User: The target is cyanobacterial fluorescence recovery protein: MVSAVLEWTDQEQQVARRAFDKAHSRAAIGIIRAVQAHASRMDSVEECWKLHDFLSIQRHEIEGRFDFRLPGLLFVFASLVKDGLLQVEELEGLERDKLNKITAMSRM

The starting minibinder is: MSEEERERAELRAEIVEEMAAYLGELVRRLARLSSPYRAEVTRDGDSLSLSVEEGADAAPSASSPARRAARYLRTAFRWMQKLLQ

Here is the predicted structure of the unmutated complex.
């Protein structure tokens, strides 16, 4: 595994943690905005149940995605960049080979 | 095939191989948790497939670590599939 065998220096881990937490906050803000949009259109209890189901899905996705683990981190960062939750420039400080791989994966 | 197309195809194949290896590691970790989950990752060329089944007779708290590991495996697979689109 490339990300599993690549070593992360302490400095790289700090950069990664900061970027990871920023993307996490952006994802959380996105959920909040989606809730607000759902609520503004809601006019039945059935739509309340749909909102509940939506939140359940979002909670599981957030908890699975934002579980900080170094071995899979390049894949997570690539997915965050592809989704627009993170910019590659926010990962400045990572080794060049890591940045190149993240960029390549996000553009596949 | 141009040189650039060949290089992109080789990079894609390398990435898919790394994805499969990481998913395989996650499957093995799930199995070590004495998990009620049965999981398998398979690769066919540049396509990846994942199955994760929960055993009915072990449906208690399936320990919180095992349930969390299975969730992460499913979620990691979904991100990888999205990258491969």

Reply: All structures and effects on binding here are a model's predictions, not measured results.

User: Label the binder's tyrosine 22 to tryptophan substitution as gain, loss or neutral for binding.

Reply: A large predicted loss. Tyr22, in the binder's first helix, rests against target Pro71, Gly72 and Phe75. Tryptophan yields no reliable binding pose, perhaps because its ring fits poorly. The starting design remains the template, the best so far, on which the next step builds.

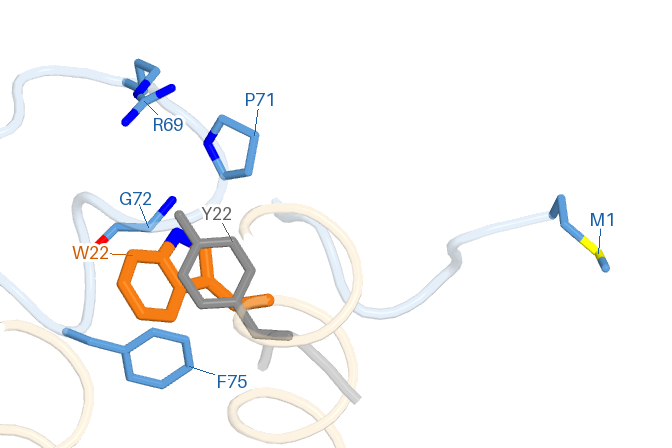
Tyrosine 22 (gray) to tryptophan (orange), with target residues including Pro71, Gly72 and Phe75 in blue. Only one of the repeated predictions is pictured each time, with dashes for its possible hydrogen bonds; some don't hold up in repeat predictions, and the text doesn't count them.

User: Does glutamate 18 to isoleucine make the binder less effective?

Reply: No, about equally effective in the prediction, so the template stays. This first-helix position trades a salt bridge with target Lys101 for packing against Lys101 and Phe75. Binder Leu11 gains target Ala104, while binder Trp79 loses target Val76 and Ser79; the changes may cancel.

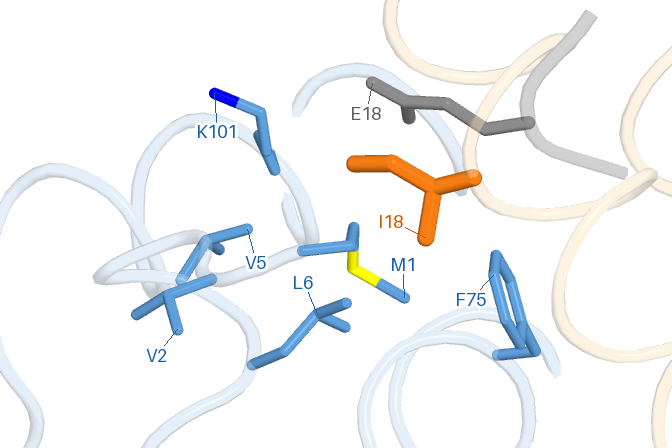
Glutamate 18 to isoleucine, with target Phe75 and Lys101.

User: I'm worried glutamate 25 to methionine might wreck binding. Should I be?

Reply: No, binding is predicted to improve. Glu25, in the first helix, has no lasting partner, whereas methionine reaches target Pro71, plausibly adding hydrophobic contact with its ring. Met25 joins the template.

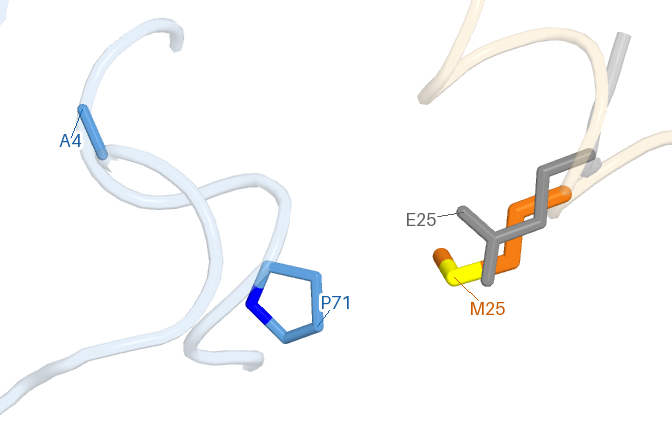
Glutamate 25 to methionine, with target Ala4 and Pro71.

User: Which way does affinity move with methionine 80 to isoleucine?

Reply: Predicted affinity stays about level. Met80, in the second helix, lies against target Phe75, which the shorter isoleucine only grazes. A new contact between binder Arg12 and target Met108 may compensate. The template keeps methionine.

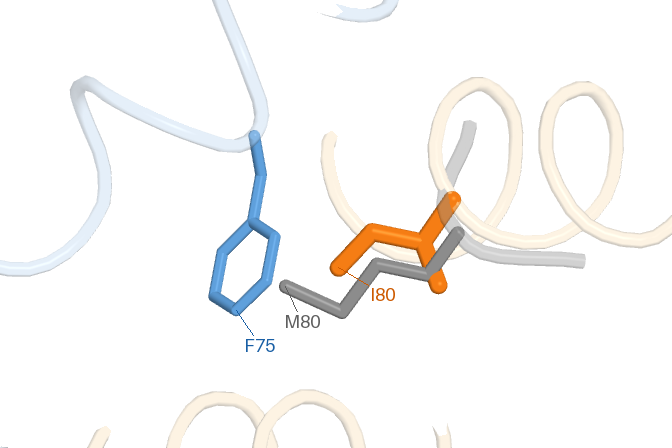
Methionine 80 to isoleucine, with target Phe75.

User: Is methionine 19 to leucine a gain, a loss or neutral?

Reply: A large predicted loss, so it is dropped. Both side chains meet target Phe75 from the first helix. Binder Arg12 and Thr75 gain target Met108 and Glu61 respectively, while binder Tyr72 loses target Arg69. These shifts don't readily explain the fall.

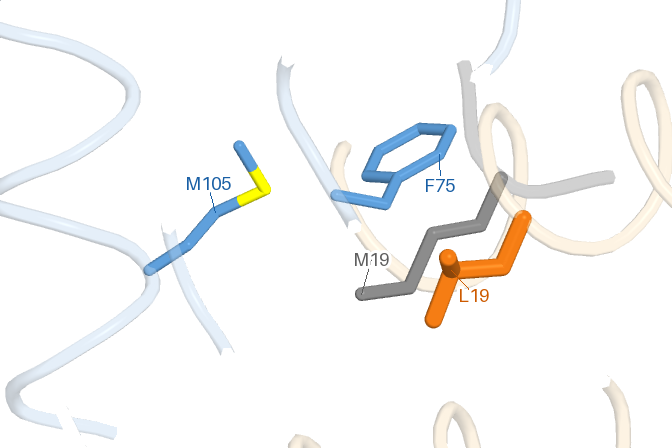
Methionine 19 to leucine, with target Phe75 and Met105.

User: Does isoleucine 15 to phenylalanine weaken binding?

Reply: No, modelled binding is much the same. The larger first-helix side chain keeps target Met105 and Met108 and adds Ala104, suggesting room for bulk but little reward. Ile15 stays.

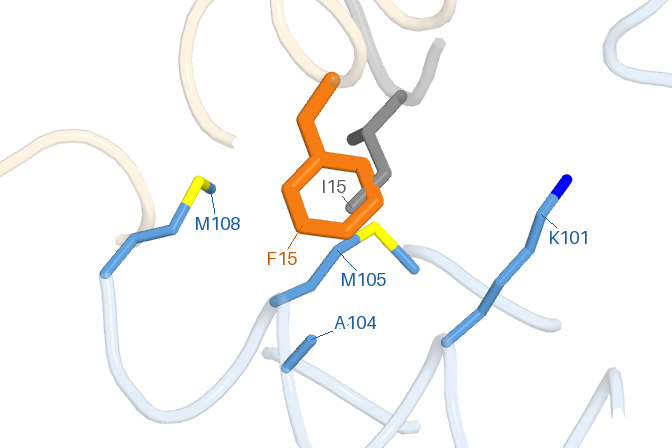
Isoleucine 15 to phenylalanine, with target Ala104, Met105 and Met108.

User: Should I worry about methionine 19 to valine?

Reply: Yes, binding is predicted to worsen sharply. Valine still touches target Phe75, and again binder Arg12 gains target Met108 while binder Tyr72 loses target Arg69. A branched side chain may fit less well than flexible methionine, which stays.

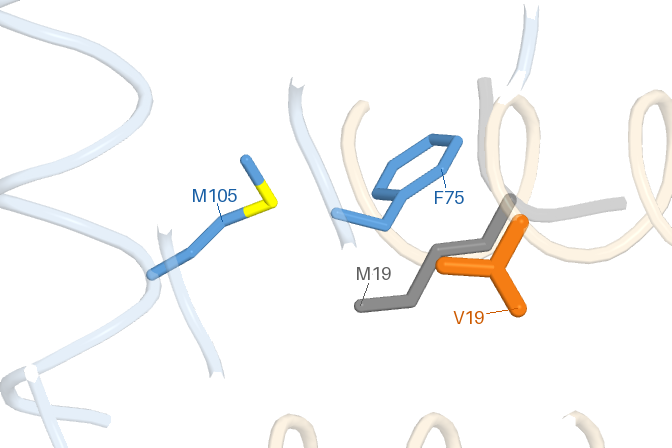
Methionine 19 to valine, with target Phe75 and Met105.

User: Where does affinity go with methionine 19 to phenylalanine?

Reply: Far downward, by the prediction. Methionine's contact with target Phe75 gives way to an uncertain pose, so hydrophobicity alone seems insufficient here. The template is unchanged.

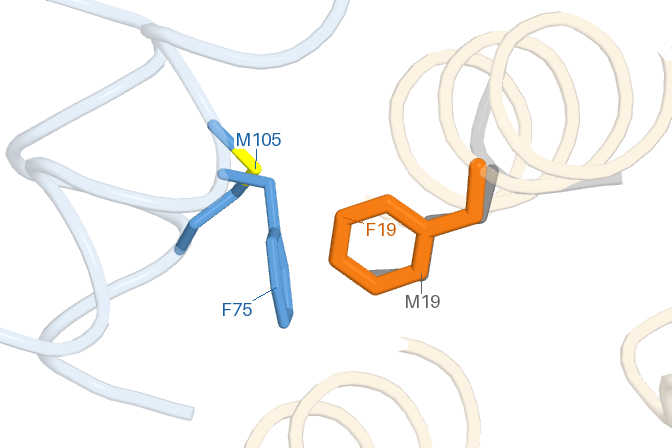
Methionine 19 to phenylalanine, with target Phe75 and Met105.

User: Label methionine 19 to tryptophan as gain, loss or neutral.

Reply: A large computed loss, with no dependable placement of the binder. Branched and aromatic replacements all fare badly, suggesting that the space beside target Phe75 suits a slender, flexible chain. Met19 is retained.

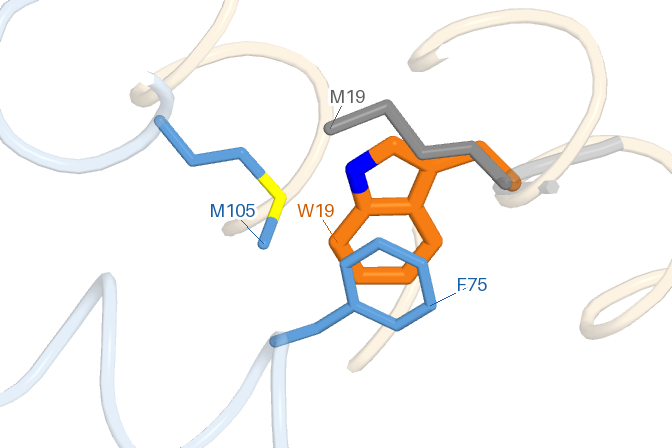
Methionine 19 to tryptophan, with target Phe75 and Met105.

User: Does leucine 83 to glutamine render the binder less effective?

Reply: Yes, it is predicted to be far less effective. Leu83, in the second helix, nestles against target Ala78, Ser79 and Met105. Glutamine leaves the pose uncertain, possibly because its polar amide is costly to bury there. Leucine stays.

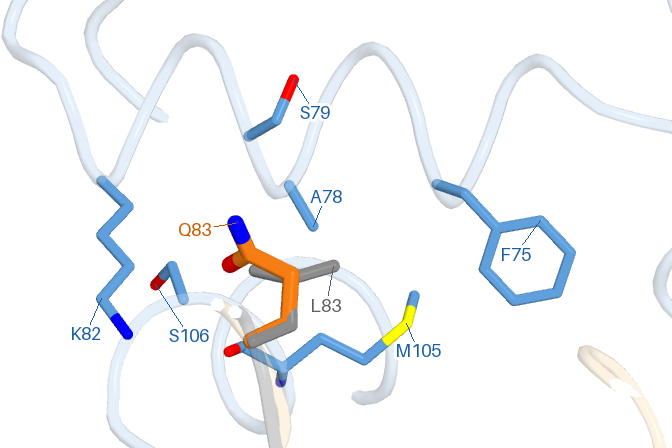
Leucine 83 to glutamine, overlaid on the template's pose, with target Ala78, Ser79 and Met105.

User: Might tyrosine 22 to asparagine wreck binding?

Reply: Yes, binding is expected to worsen greatly, and no convincing pose emerges. Small, polar asparagine probably cannot cover target Pro71, Gly72 and Phe75 as tyrosine does. Given the tryptophan result, size and shape both seem to matter. Tyr22 stays.

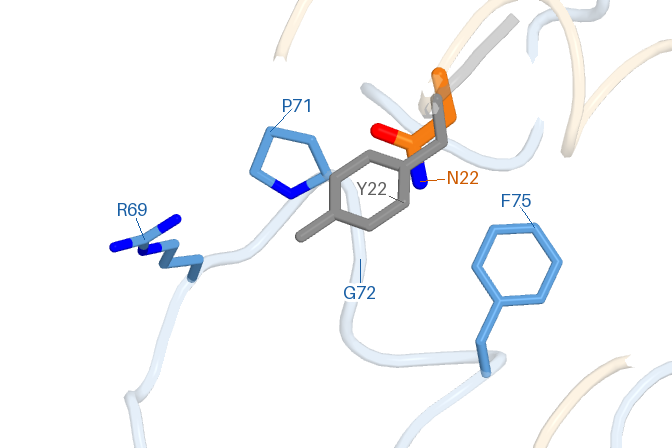
Tyrosine 22 to asparagine, overlaid on the template's pose, with target Pro71, Gly72 and Phe75.

User: Which direction does affinity take with tyrosine 72 to valine?

Reply: Upward, in the model. Second-helix Tyr72 touches target Gly64, Asp67 and Arg69; valine keeps only Asp67. Binder Arg29 now leans on target Arg69 and binder Thr75 on target Arg65, although a backbone hydrogen bond between binder Lys82 and target Lys82 disappears. The smaller residue may let its neighbours settle closer. Val72 enters the template.

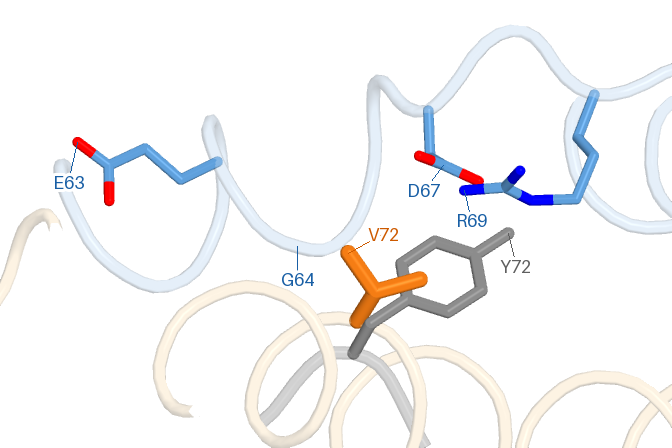
Tyrosine 72 to valine, with target Gly64, Asp67 and Arg69.

User: Gain, loss or neutral for the next step, arginine 78 to lysine?

Reply: Neutral for predicted binding. Either positive side chain forms a salt bridge from the second helix to target Glu61. Binder Leu83 also picks up target Met105, without evident benefit. Arg78 stays.

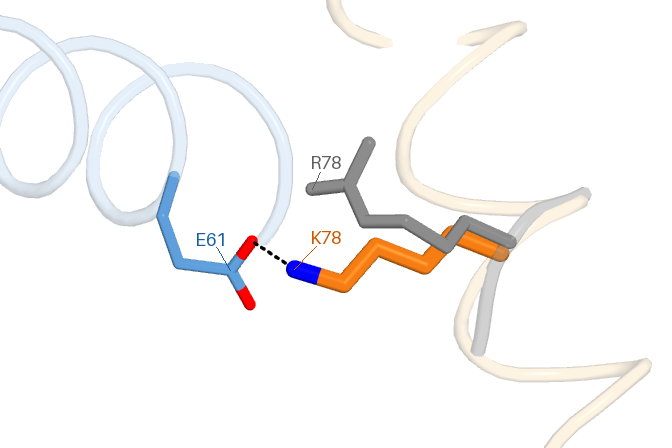
Arginine 78 to lysine, with target Glu61.

User: Does alanine 76 to glutamine make the binder less effective?

Reply: No, it is predicted to be more effective. Alanine makes no consistent contact from the second helix, but glutamine hydrogen-bonds to the backbone of target Gly64 and Arg65. Its longer reach and amide probably satisfy available backbone groups. Binder Leu83 also gains target Met105. Gln76 is carried forward.

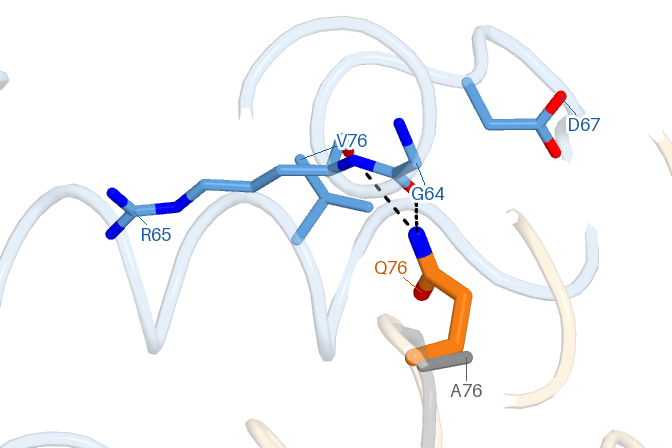
Alanine 76 to glutamine, with target Gly64 and Arg65.

User: Should arginine 29 to glutamate worry me?

Reply: No, it seems to leave computed binding alone. On the first helix, a like-charge contact with target Arg69 becomes a salt bridge, and binder Leu26 also reaches that arginine. However, binder Arg68 loses its packing and salt bridge with target Glu63, perhaps offsetting the benefit. The template keeps Arg29.

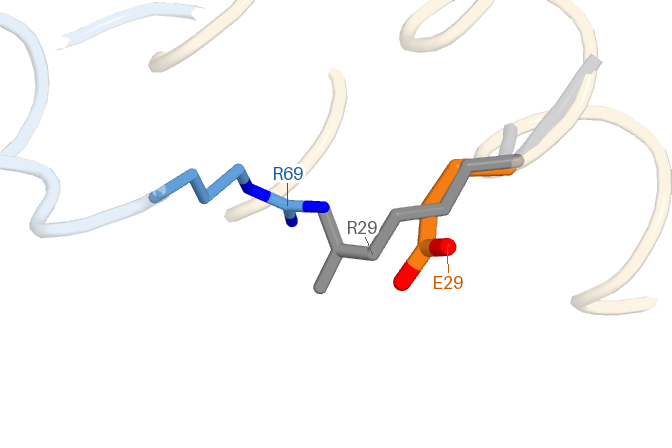
Arginine 29 to glutamate, with target Arg69.

User: Which way does arginine 68 to lysine move affinity?

Reply: Hardly anywhere, according to the prediction. Second-helix Arg68 lies against target Glu63 and forms a salt bridge with it, while lysine finds no stable partner. That pairing appears dispensable, though the template stays as it is.

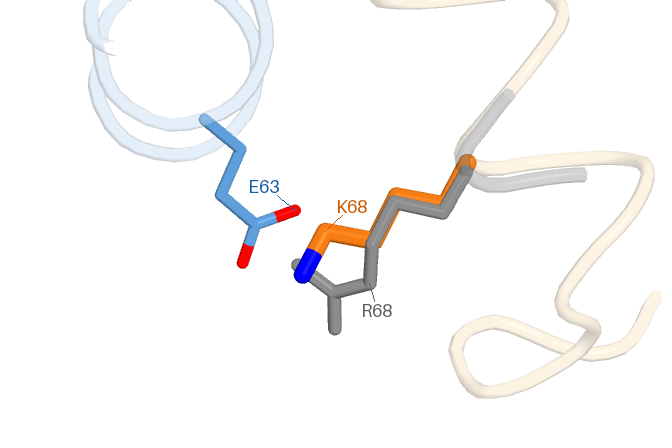
Arginine 68 to lysine, with target Glu63.

User: How would you label the binder's lysine 82 to arginine substitution?

Reply: Neutral in the model, so it is not adopted. Lysine only brushes target Lys82, and arginine brushes that residue and target Asp83. This second-helix position seems peripheral.

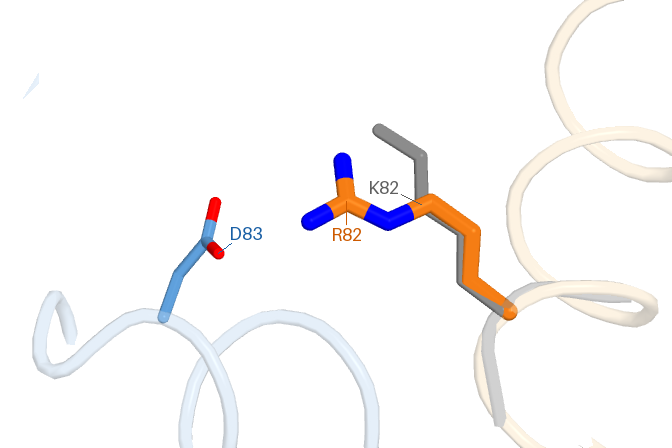
Binder lysine 82 to arginine, with target Asp83.

User: Is the binder less effective with tryptophan 79 to lysine?

Reply: Yes, predicted binding is far weaker. Second-helix Trp79 hydrogen-bonds to target Glu61 and spreads across Arg65, Ser79 and Asp83. Lysine gives no trustworthy pose, probably because a thin, charged chain cannot replace the broad ring. Trp79 stays.

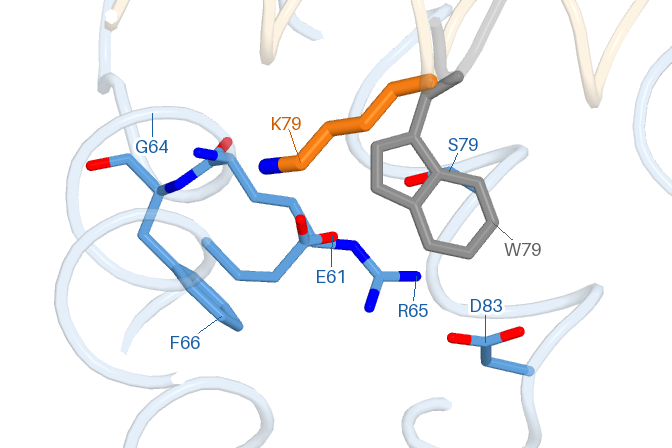
Tryptophan 79 to lysine, overlaid on the template's pose, with target Glu61, Arg65, Ser79 and Asp83.

User: I'm worried about glutamate 18 to leucine. Should I be?

Reply: No, expected binding barely changes. Glutamate touches target Val2 and forms a salt bridge with Lys101; leucine instead contacts target Ala4, Leu6, Phe75 and Lys101. Binder Leu83 gains target Phe75, but binder Ile15 and Arg68 lose packing with target Met108 and Glu63 respectively. As with isoleucine, the trade looks even, and Glu18 stays.

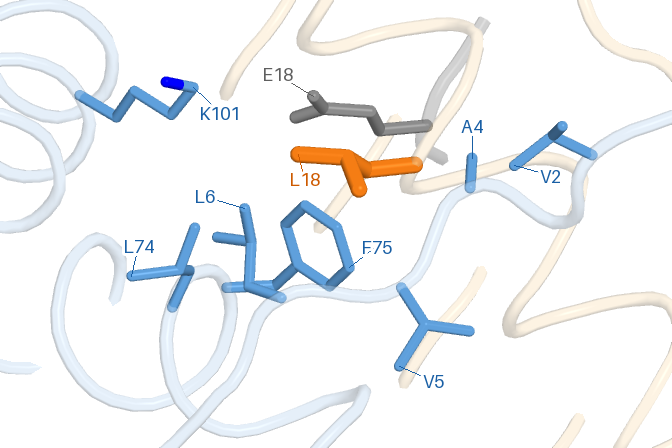
Glutamate 18 to leucine, with target Val2, Ala4, Leu6, Phe75 and Lys101.

User: Which design is best overall?

Reply: The template combining glutamate 25 to methionine, tyrosine 72 to valine and alanine 76 to glutamine. It is predicted to be far better than the start, with a confidently modelled interface.

Its sequence is: MSEEERERAELRAEIVEEMAAYLGMLVRRLARLSSPYRAEVTRDGDSLSLSVEEGADAAPSASSPARRAARVLRTQFRWMQKLLQ

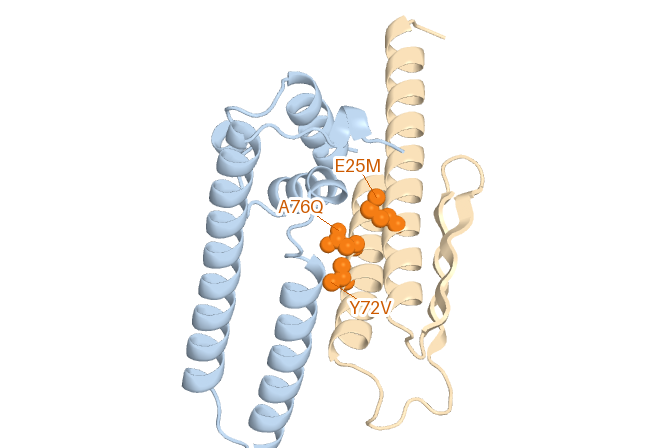
The final complex, with the target pale blue, the binder pale orange and the substituted Met25, Val72 and Gln76 side chains as orange spheres.

User: What does this target want from a binder?

Reply: The predictions favor closely fitted hydrophobic contact around target Pro71, Phe75, Ser79 and Met105. On the binder, that means flexible methionine at 19, tyrosine's ring at 22, broad tryptophan at 79 and nonpolar leucine at 83. They also favor Met25 reaching target Pro71, compact valine at 72, and Gln76 hydrogen-bonding to the target backbone at Gly64 and Arg65.

Binder positions 15, 18, 29, 68, 78, 80 and 82 tolerate the substitutions tried, and adding or removing a salt bridge among them brings little net change. The predictions argue against branched or aromatic residues at 19, tryptophan or asparagine at 22, lysine at 79 and glutamine at 83.